# Changing a nanobody against a bacterial peptidase A2 domain-containing protein

Target sequence: MRDYKFYYLPVAQKDKNGKVFYMPKPIIDVGINYKRGSPIIIKTLIDSGADHNFLPAFLGEILKIPIRKGRKQIITGIGGIRIESFYHDGIGIFIEGHKIKTDAHFSYNQQISLLGQNGFFDKCSKIVFNRREEEVIVTV

Starting nanobody, numbered sequentially along its chain: QLQLVESGGGLVQAGGSLRLSCTASGSAELFGWFRQGPGKEREFVAVIFSIRGRKYYVDSVKGRFTISRDNAKNTLYLQMNSLKSEDTAVYYCAAVLDLFIIKFYWGKGTRVTVSS

This is the structural model for those sequences.
Amino acid sequence: MRDYKFYYLPVAQKDKNGKVFYMPKPIIDVGINYKRGSPIIIKTLIDSGADHNFLPAFLGEILKIPIRKGRKQIITGIGGIRIESFYHDGIGIFIEGHKIKTDAHFSYNQQISLLGQNGFFDKCSKIVFNRREEEVIVTV
Amino acid sequence: QLQLVESGGGLVQAGGSLRLSCTASGSAELFGWFRQGPGKEREFVAVIFSIRGRKYYVDSVKGRFTISRDNAKNTLYLQMNSLKSEDTAVYYCAAVLDLFIIKFYWGKGTRVTVSS
């Protein structure tokens, strides 16, 4: 088992007066690949509220994933918006060179990469969020 | 707002070459070229990541197209060799400012027509 420590990253937001402020979030850099392909480095949100890994489909196209040939799923999002997604296995998530073999759901309506319960959390020994210190420790 | 201005499109015979250019008004973590052929959806052609300069291509253009970037001029290029009729499309310069939020900023496009 090995611990990997990340600091939260600030996400710019605007208040009601248009003034910019920053919300710290557990966003980490990971490598993503498909099968034996070369990884790309992206920023991902560690999201305990996500059921699965959800990735923007355009990233999958760069990885040479045949996105639309995956198992299709319609997900109802916030506000009742229907979101089409495509399931694929053969996904690698790299944390500092350690590879997690997993799967993900891809959508053309998804802008943010989410690491979720089935496919990330369940493949780690534990994940510790220290909000006060703005740190996250991933044990694999 | 990031501005992207493409140039270099035109008519070329099959087997020929063409070089597209895109000048950006600012920096981004990813730059790329997409294309939309007649009656088709916009598709990924080539991308370049700013940090290490890694390049990725759709299979249909690999070995024929080369993406590159001149950081001093903030200009993205697409060298297109051995052109085929199926390469006929409007080519769009694209950028993603931050790889956390995959939101594309687009140029207006430049038309490439490959005649047989």
């Amino acid at each position: 088992m090995r611990d990997y420590k990340f600091y939260y990253l600030p996400v710019a937001q605007k208040d009601k007066n248009g003034k910019v402020f920053y919300m710290p979030k557990p966003i980490i850099d990971v490598g993503i690949n498909y099968k034996r392909g070369s990884p790309i480095i992206i920023k991902t949100l560690i999201d305990s509220g996500a059921d699965h890994n959800f990735l923007p489909a355009f990233l999958g196209e760069i990885l040479k994933i045949p996105i639309r040939k995956g198992r299709k799923q319609i997900i109802t999002g916030i506000g009742g918006i229907r979101i089409e997604s495509f399931y694929h296995d053969g996904i690698g998530i790299f944390i500092e060179g350690h590879k997690i073999k997993t799967d993900a759901h891809f959508s053309y309506n998804q802008q943010i990469s989410l690491l979720g319960q089935n496919g990330f959390f369940d493949k780690c020994s534990k994940i510790v969020f220290n909000r006060r210190e703005e740190e996250v420790i991933v044990t694999v | 707002q990031l501005q992207l201005v493409e140039s270099g499109g035109g008519l070329v015979q099959a087997g020929g070459s063409l070089r597209l250019s895109c000048t950006a008004s600012g920096s981004a973590e990813l730059f790329g070229w997409f294309r939309q052929g007649p009656g088709k959806e916009r598709e990924f052609v080539a991308v370049i990541f700013s940090i290490r300069g890694r390049k990725y291509y759709v299979d249909s253009v690999k070995g024929r197209f080369t993406i590159s970037r001149d950081n001093a001029k903030n200009t993205l290029y697409l060298q297109m060799n051995s052109l085929k009729s199926e390469d006929t499309a409007v080519y769009y310069c694209a950028a993603v400012l931050d790889l956390f939020i995959i939101k594309f900023y687009w140029g207006k496009g430049t038309r490439v027509t490959v005649s047989s």

All structures, and every verdict on whether a change helped, hurt or preserved binding, were computed rather than measured.

## Design 1: Phe31 to Trp and Phe49 to His

In the starting binder, Phe49 rested against target Ile40, while Phe31 had no lasting contact with the target. After both changes, the binder was predicted to hold on more tightly.

His49 hydrogen-bonded to the backbone of target Ile41, and binder Leu99 gained a contact with target Ile42. Trp31 stayed off the interface. Histidine may have helped by giving the target strand a polar partner, but neither change was tested alone. This design became the current lead.

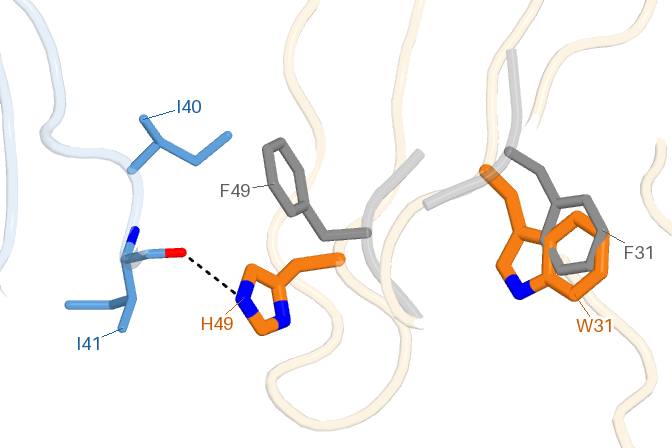
Phe49 to His and Phe31 to Trp, with old side chains in gray, new ones in orange, and target Ile40 and Ile41 in blue. Here and below, any dashes link polar atoms that lie close in one sampled model; the description keeps to bonds found in a majority of the models.

## Design 2: Leu99 to Tyr

Leu99 lay against target Ile42 and shared a backbone hydrogen bond with target Lys43. Predicted affinity following the change to Tyr turned out much lower.

The variant could not be placed reliably, so its contacts were unknown. The bulky ring may not have fitted where the backbones met. Leu99 stayed.

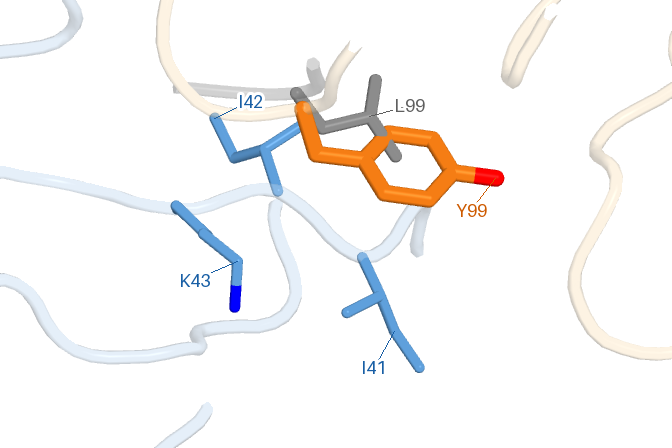
Leu99 to Tyr, with target Ile41, Ile42 and Lys43.

## Design 3: Ile102 to Thr and Lys103 to Ser

Ile102 touched target Pro56 and paired its backbone with target Gln111, which binder Lys103 only grazed. The prediction classed this double mutant as strongly affinity-reducing.

Thr102 kept both contacts and Ser103 settled against Gln111, but binder Asp98 lost its salt bridge to target Lys43, among other shifts. The contacts did not clearly explain so large a drop. Neither change was kept.

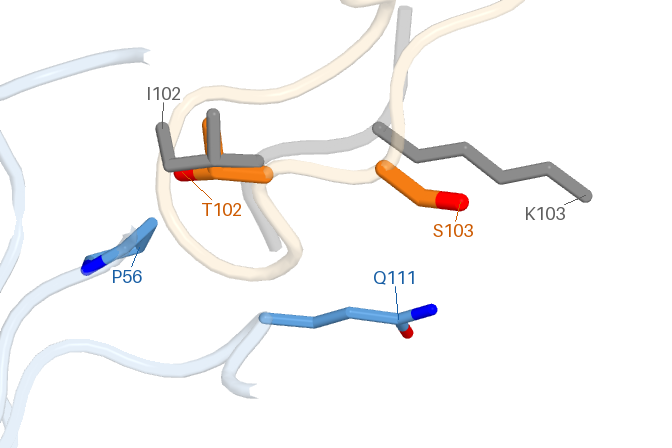
Ile102 to Thr and Lys103 to Ser, with target Pro56 and Gln111.

## Design 4: Phe100 to Gln

Phe100 nestled among target Ile27, Lys43, Leu45 and Ile112. Put simply, Gln was expected to make the binder stick far less tightly.

No dependable binding arrangement emerged. A polar amide was probably a poor substitute for an aromatic ring in this largely hydrophobic patch, and the current lead stood.

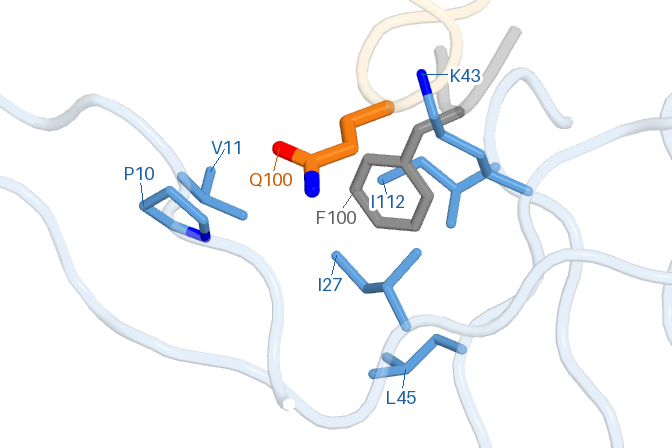
Phe100 to Gln, laid onto the earlier design's pose, with target Ile27, Lys43, Leu45 and Ile112.

## Design 5: His49 to Phe and Leu99 to Tyr

His49 bonded to the backbone of target Ile41, and Leu99 engaged target Ile42 and Lys43. In the model, the variant looked like a much worse binder than the current lead.

Both positions lost their hydrogen bonds: Phe49 met target Ile62, and Tyr99 merely brushed target Ile41 and Lys43. Tyr99 had already been costly alone and could account for the drop. Both changes were discarded.

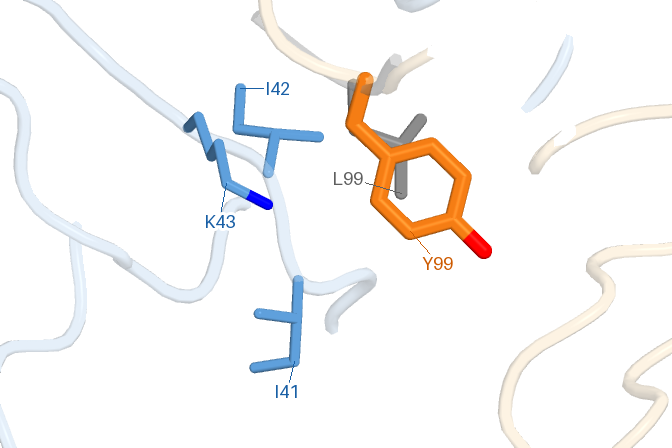
Leu99 to Tyr, with target Ile41, Ile42 and Lys43.

## Design 6: Arg52 to Val and Phe100 to Leu

Arg52 formed a salt bridge with target Asp29 and touched target Ile41, while Phe100 occupied its hydrophobic patch. After these changes, the modelled binder held on far more loosely than the current lead.

Val52 lost touch with the target. Leu100 kept target Ile27 and Lys43 and reached Val11, but gave up Leu45 and Ile112. Either change could have been responsible, and neither was carried forward.

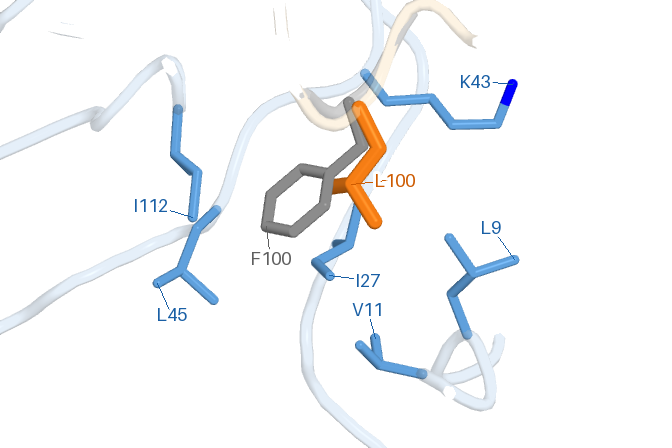
Phe100 to Leu, with target Val11, Ile27, Lys43, Leu45 and Ile112.

## Design 7: Leu99 to Lys

Lysine replaced the leucine beside target Ile42 and Lys43. Computed affinity turned out much lower.

The model gave no trustworthy placement. A positive charge next to target Lys43, together with poorer hydrophobic packing, was a plausible cause. Leu99 remained.

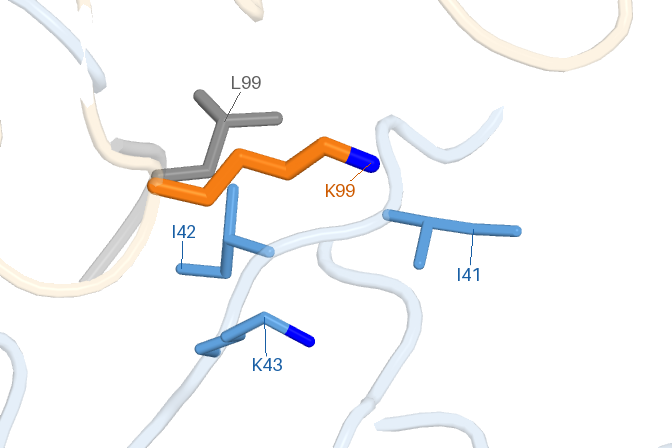
Leu99 to Lys, with target Ile41, Ile42 and Lys43.

## Design 8: Ile102 to Gln

Ile102 contacted target Pro56 and the backbone of target Gln111. The Gln mutant was predicted to be roughly affinity-neutral.

Gln102 preserved both contacts and added a hydrogen bond to target Ser113, while binder Glu29 lost its salt bridge to target Lys43. Gains and losses may have cancelled, and the current lead was retained.

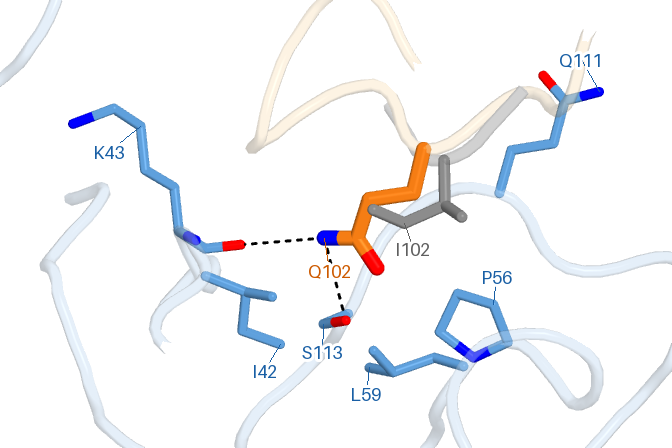
Ile102 to Gln, with target Pro56, Leu59, Gln111 and Ser113.

## Design 9: Asp98 to Ser

Asp98 formed a salt bridge with target Lys43. In short, Ser was expected to leave the binder sticking about as before.

Ser98 made no persistent contact, suggesting that the bridge contributed little, as is common when water competes for charged groups. The change was not adopted.

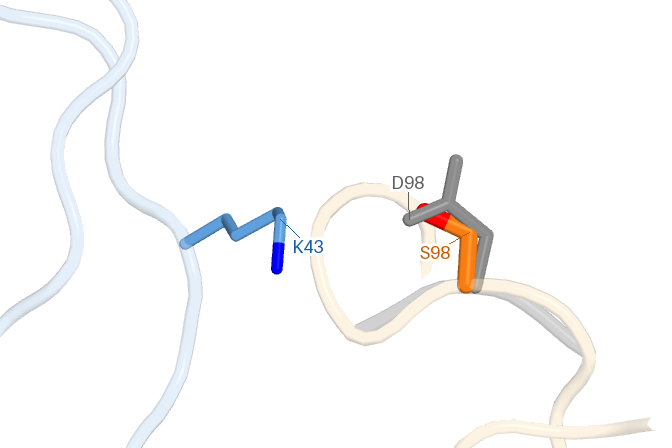
Asp98 to Ser, with target Lys43.

## Design 10: Leu99 to Glu

Glutamate replaced the leucine that touched target Ile42 and bonded to the backbone of target Lys43. In the prediction, this variant looked like a far worse binder than the current lead.

Glu99 gained a salt bridge to Lys43 but lost both original interactions and sat near the like charge of target Asp29. The new bridge apparently could not repay those costs, so Leu99 stayed.

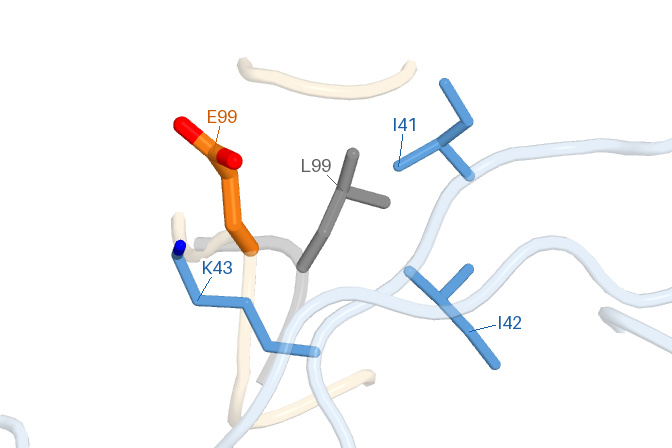
Leu99 to Glu, with target Ile41, Ile42 and Lys43.

## Design 11: Leu97 to Lys

Leu97 had no consistent contact with the target. After the change to Lys, the binder was predicted to hold on more tightly than the current lead.

Lys97 had none either. Elsewhere, binder His49 gained target Ile40, and binder Ile102 gained target Phe58 and a further hydrogen bond to target Gln111, while binder Asp98 lost its bridge. The benefit may have been indirect, through the shape of the loop. This design became the current lead.

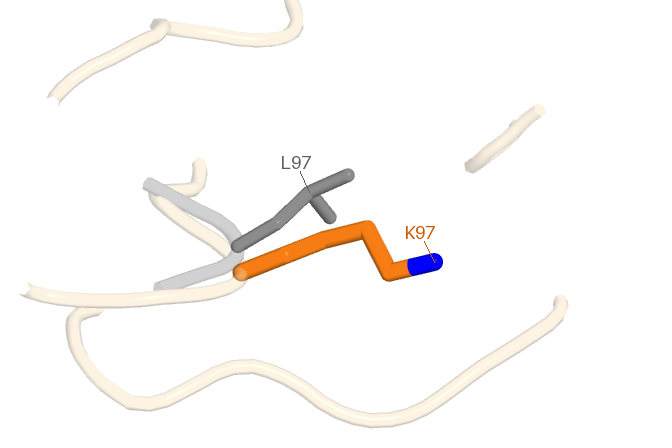
Leu97 to Lys, with no target residue close enough to draw.

## Design 12: Phe104 to Pro

Phe104 leaned on target Phe58. Predicted affinity following the change to Pro turned out much higher.

Pro104 kept that contact, binder Phe34 joined it on Phe58, and binder Phe44 reached target Lys64. Some contacts disappeared, including the bridge from binder Glu29 to target Lys43. Proline restricts the backbone and may have held the loop in a favorable shape. It was carried forward in the current lead.

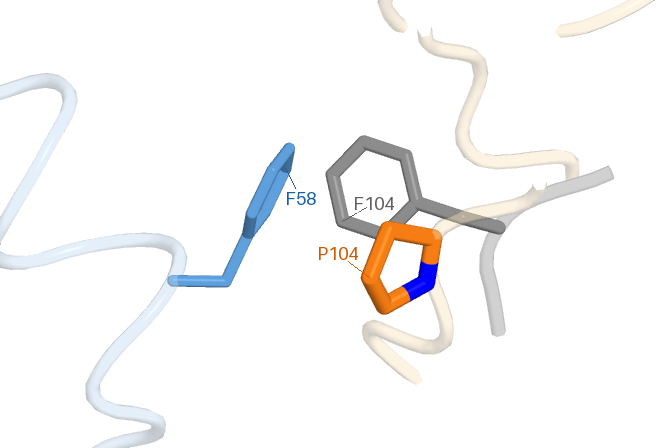
Phe104 to Pro, with target Phe58.

## Design 13: Phe100 to Tyr

Phe100 still sat among target Ile27, Lys43, Leu45 and Ile112. The computed classification for Tyr was approximately affinity-neutral.

Tyr100 retained all of these but Leu45, suggesting that the aromatic ring did the work and the hydroxyl was tolerated. The current lead kept Phe100.

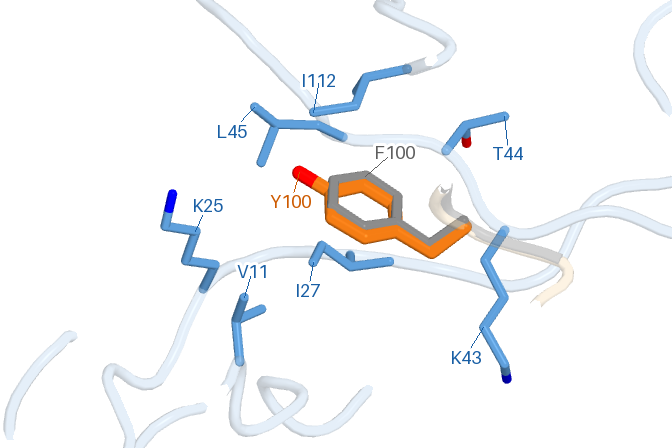
Phe100 to Tyr, with target Ile27, Lys43, Leu45 and Ile112.

## Design 14: Ile101 to Lys

Ile101 only skimmed target Gln111 and Ile112. Put simply, Lys left the modelled binder sticking much as before.

Lys101 lay against Gln111 and nothing else shifted, consistent with a peripheral position. The change was not kept.

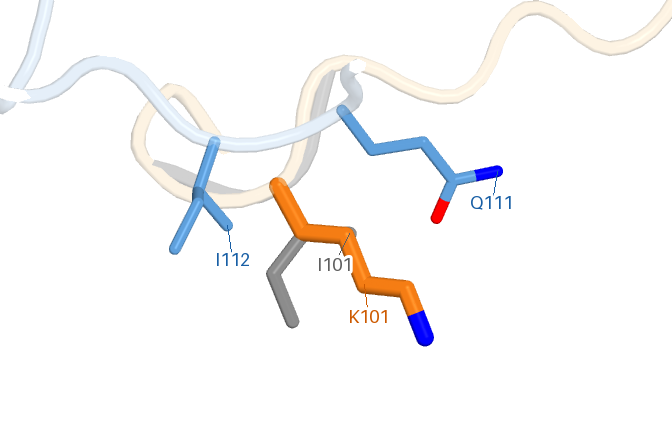
Ile101 to Lys, with target Gln111 and Ile112.

## Design 15: Phe100 to Tyr and Ile102 to Ala

Phe100 filled its hydrophobic patch, while Ile102 touched target Pro56 and Phe58 and bonded to target Gln111. The variant looked, by computation, like a much worse binder than the current lead.

Ala102 kept the backbone bond but traded Pro56 and Phe58 for target Leu59, and binder Leu99 lost its Ile42 contact and backbone bond with the target. Because Tyr100 alone had been neutral, the likely cause was the small alanine, by itself or combined with Tyr100. Both were dropped.

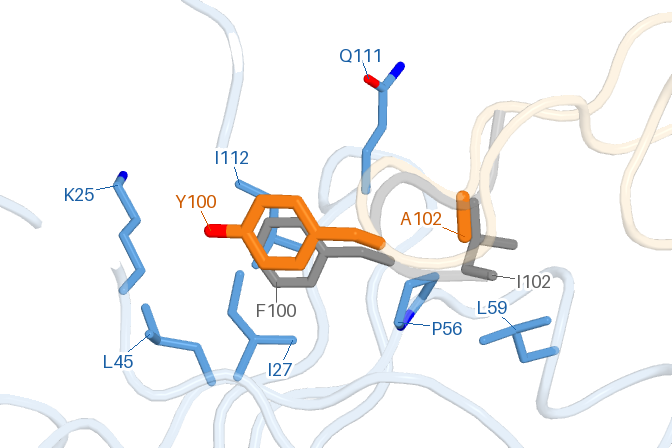
Phe100 to Tyr and Ile102 to Ala, with target Ile27, Pro56, Leu59, Gln111 and Ile112.

## Design 16: Leu30 to Tyr and Ile101 to Leu

Leu30 lightly touched target Ile40 and Ile62, as Ile101 did target Gln111 and Ile112. After both changes, the binder was predicted to hold on far more loosely than the current lead.

Leu101 rested on Gln111. Tyr30 hydrogen-bonded to the backbone of target Ile41, and binder His49 lost its own bond there. Tyrosine may have displaced the histidine, although neither change was isolated. Neither was retained.

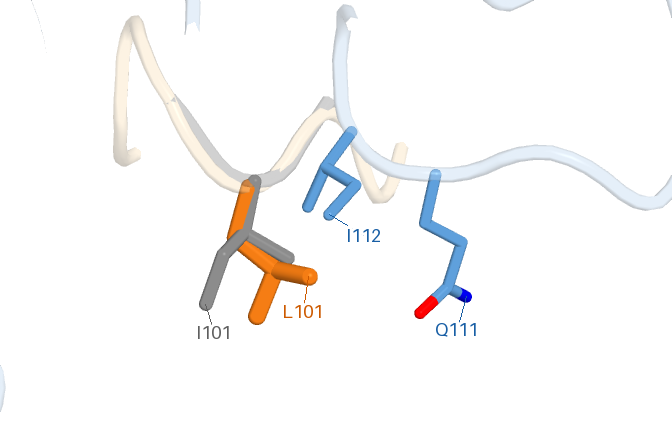
Ile101 to Leu, with target Gln111 and Ile112.

## The final design

Design 12 was the best overall, combining Phe31 to Trp, Phe49 to His, Leu97 to Lys and Phe104 to Pro. It was predicted to bind far better than the start, with a confidently modelled interface.

Final sequence: QLQLVESGGGLVQAGGSLRLSCTASGSAELWGWFRQGPGKEREFVAVIHSIRGRKYYVDSVKGRFTISRDNAKNTLYLQMNSLKSEDTAVYYCAAVKDLFIIKPYWGKGTRVTVSS

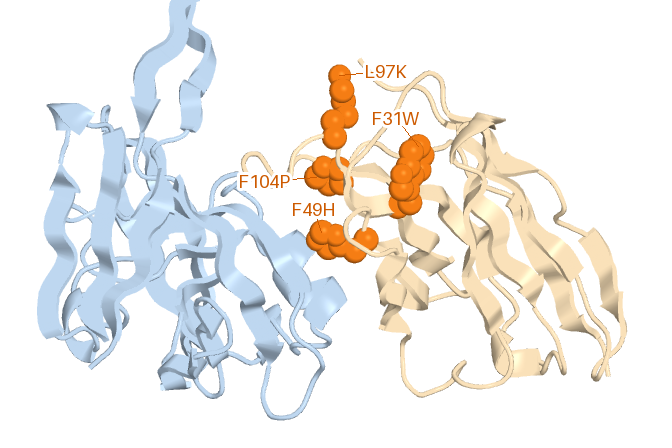
The final complex, with the target in pale blue, the binder in pale orange and side chains that differ from the start as orange spheres.

## What this target wanted from a binder

The predictions favored a loop that combined hydrophobic packing with backbone hydrogen bonds to target Lys43 and Gln111. Binder position 99 preferred Leu against target Ile42, and position 100 an aromatic ring, Phe or Tyr, against target Ile27 and Ile112. Position 102 accepted Ile or Gln beside target Pro56.

They also favored Pro104, which joined binder Phe34, Val96 and Trp106 around target Phe58, and Lys97 off the interface. His49, introduced together with Trp31, bonded to the backbone of target Ile41. Binder Phe44 and Tyr56 supplied further contacts but were never varied.

The predictions argued against Tyr or either charge at 99 and Gln at 100. Less certainly, because they came in pairs, they disfavored smaller side chains at 102, Leu at 100 and Tyr at 30. Salt bridges to target Lys43 appeared dispensable, and not worth sacrificing packing or backbone pairing to gain.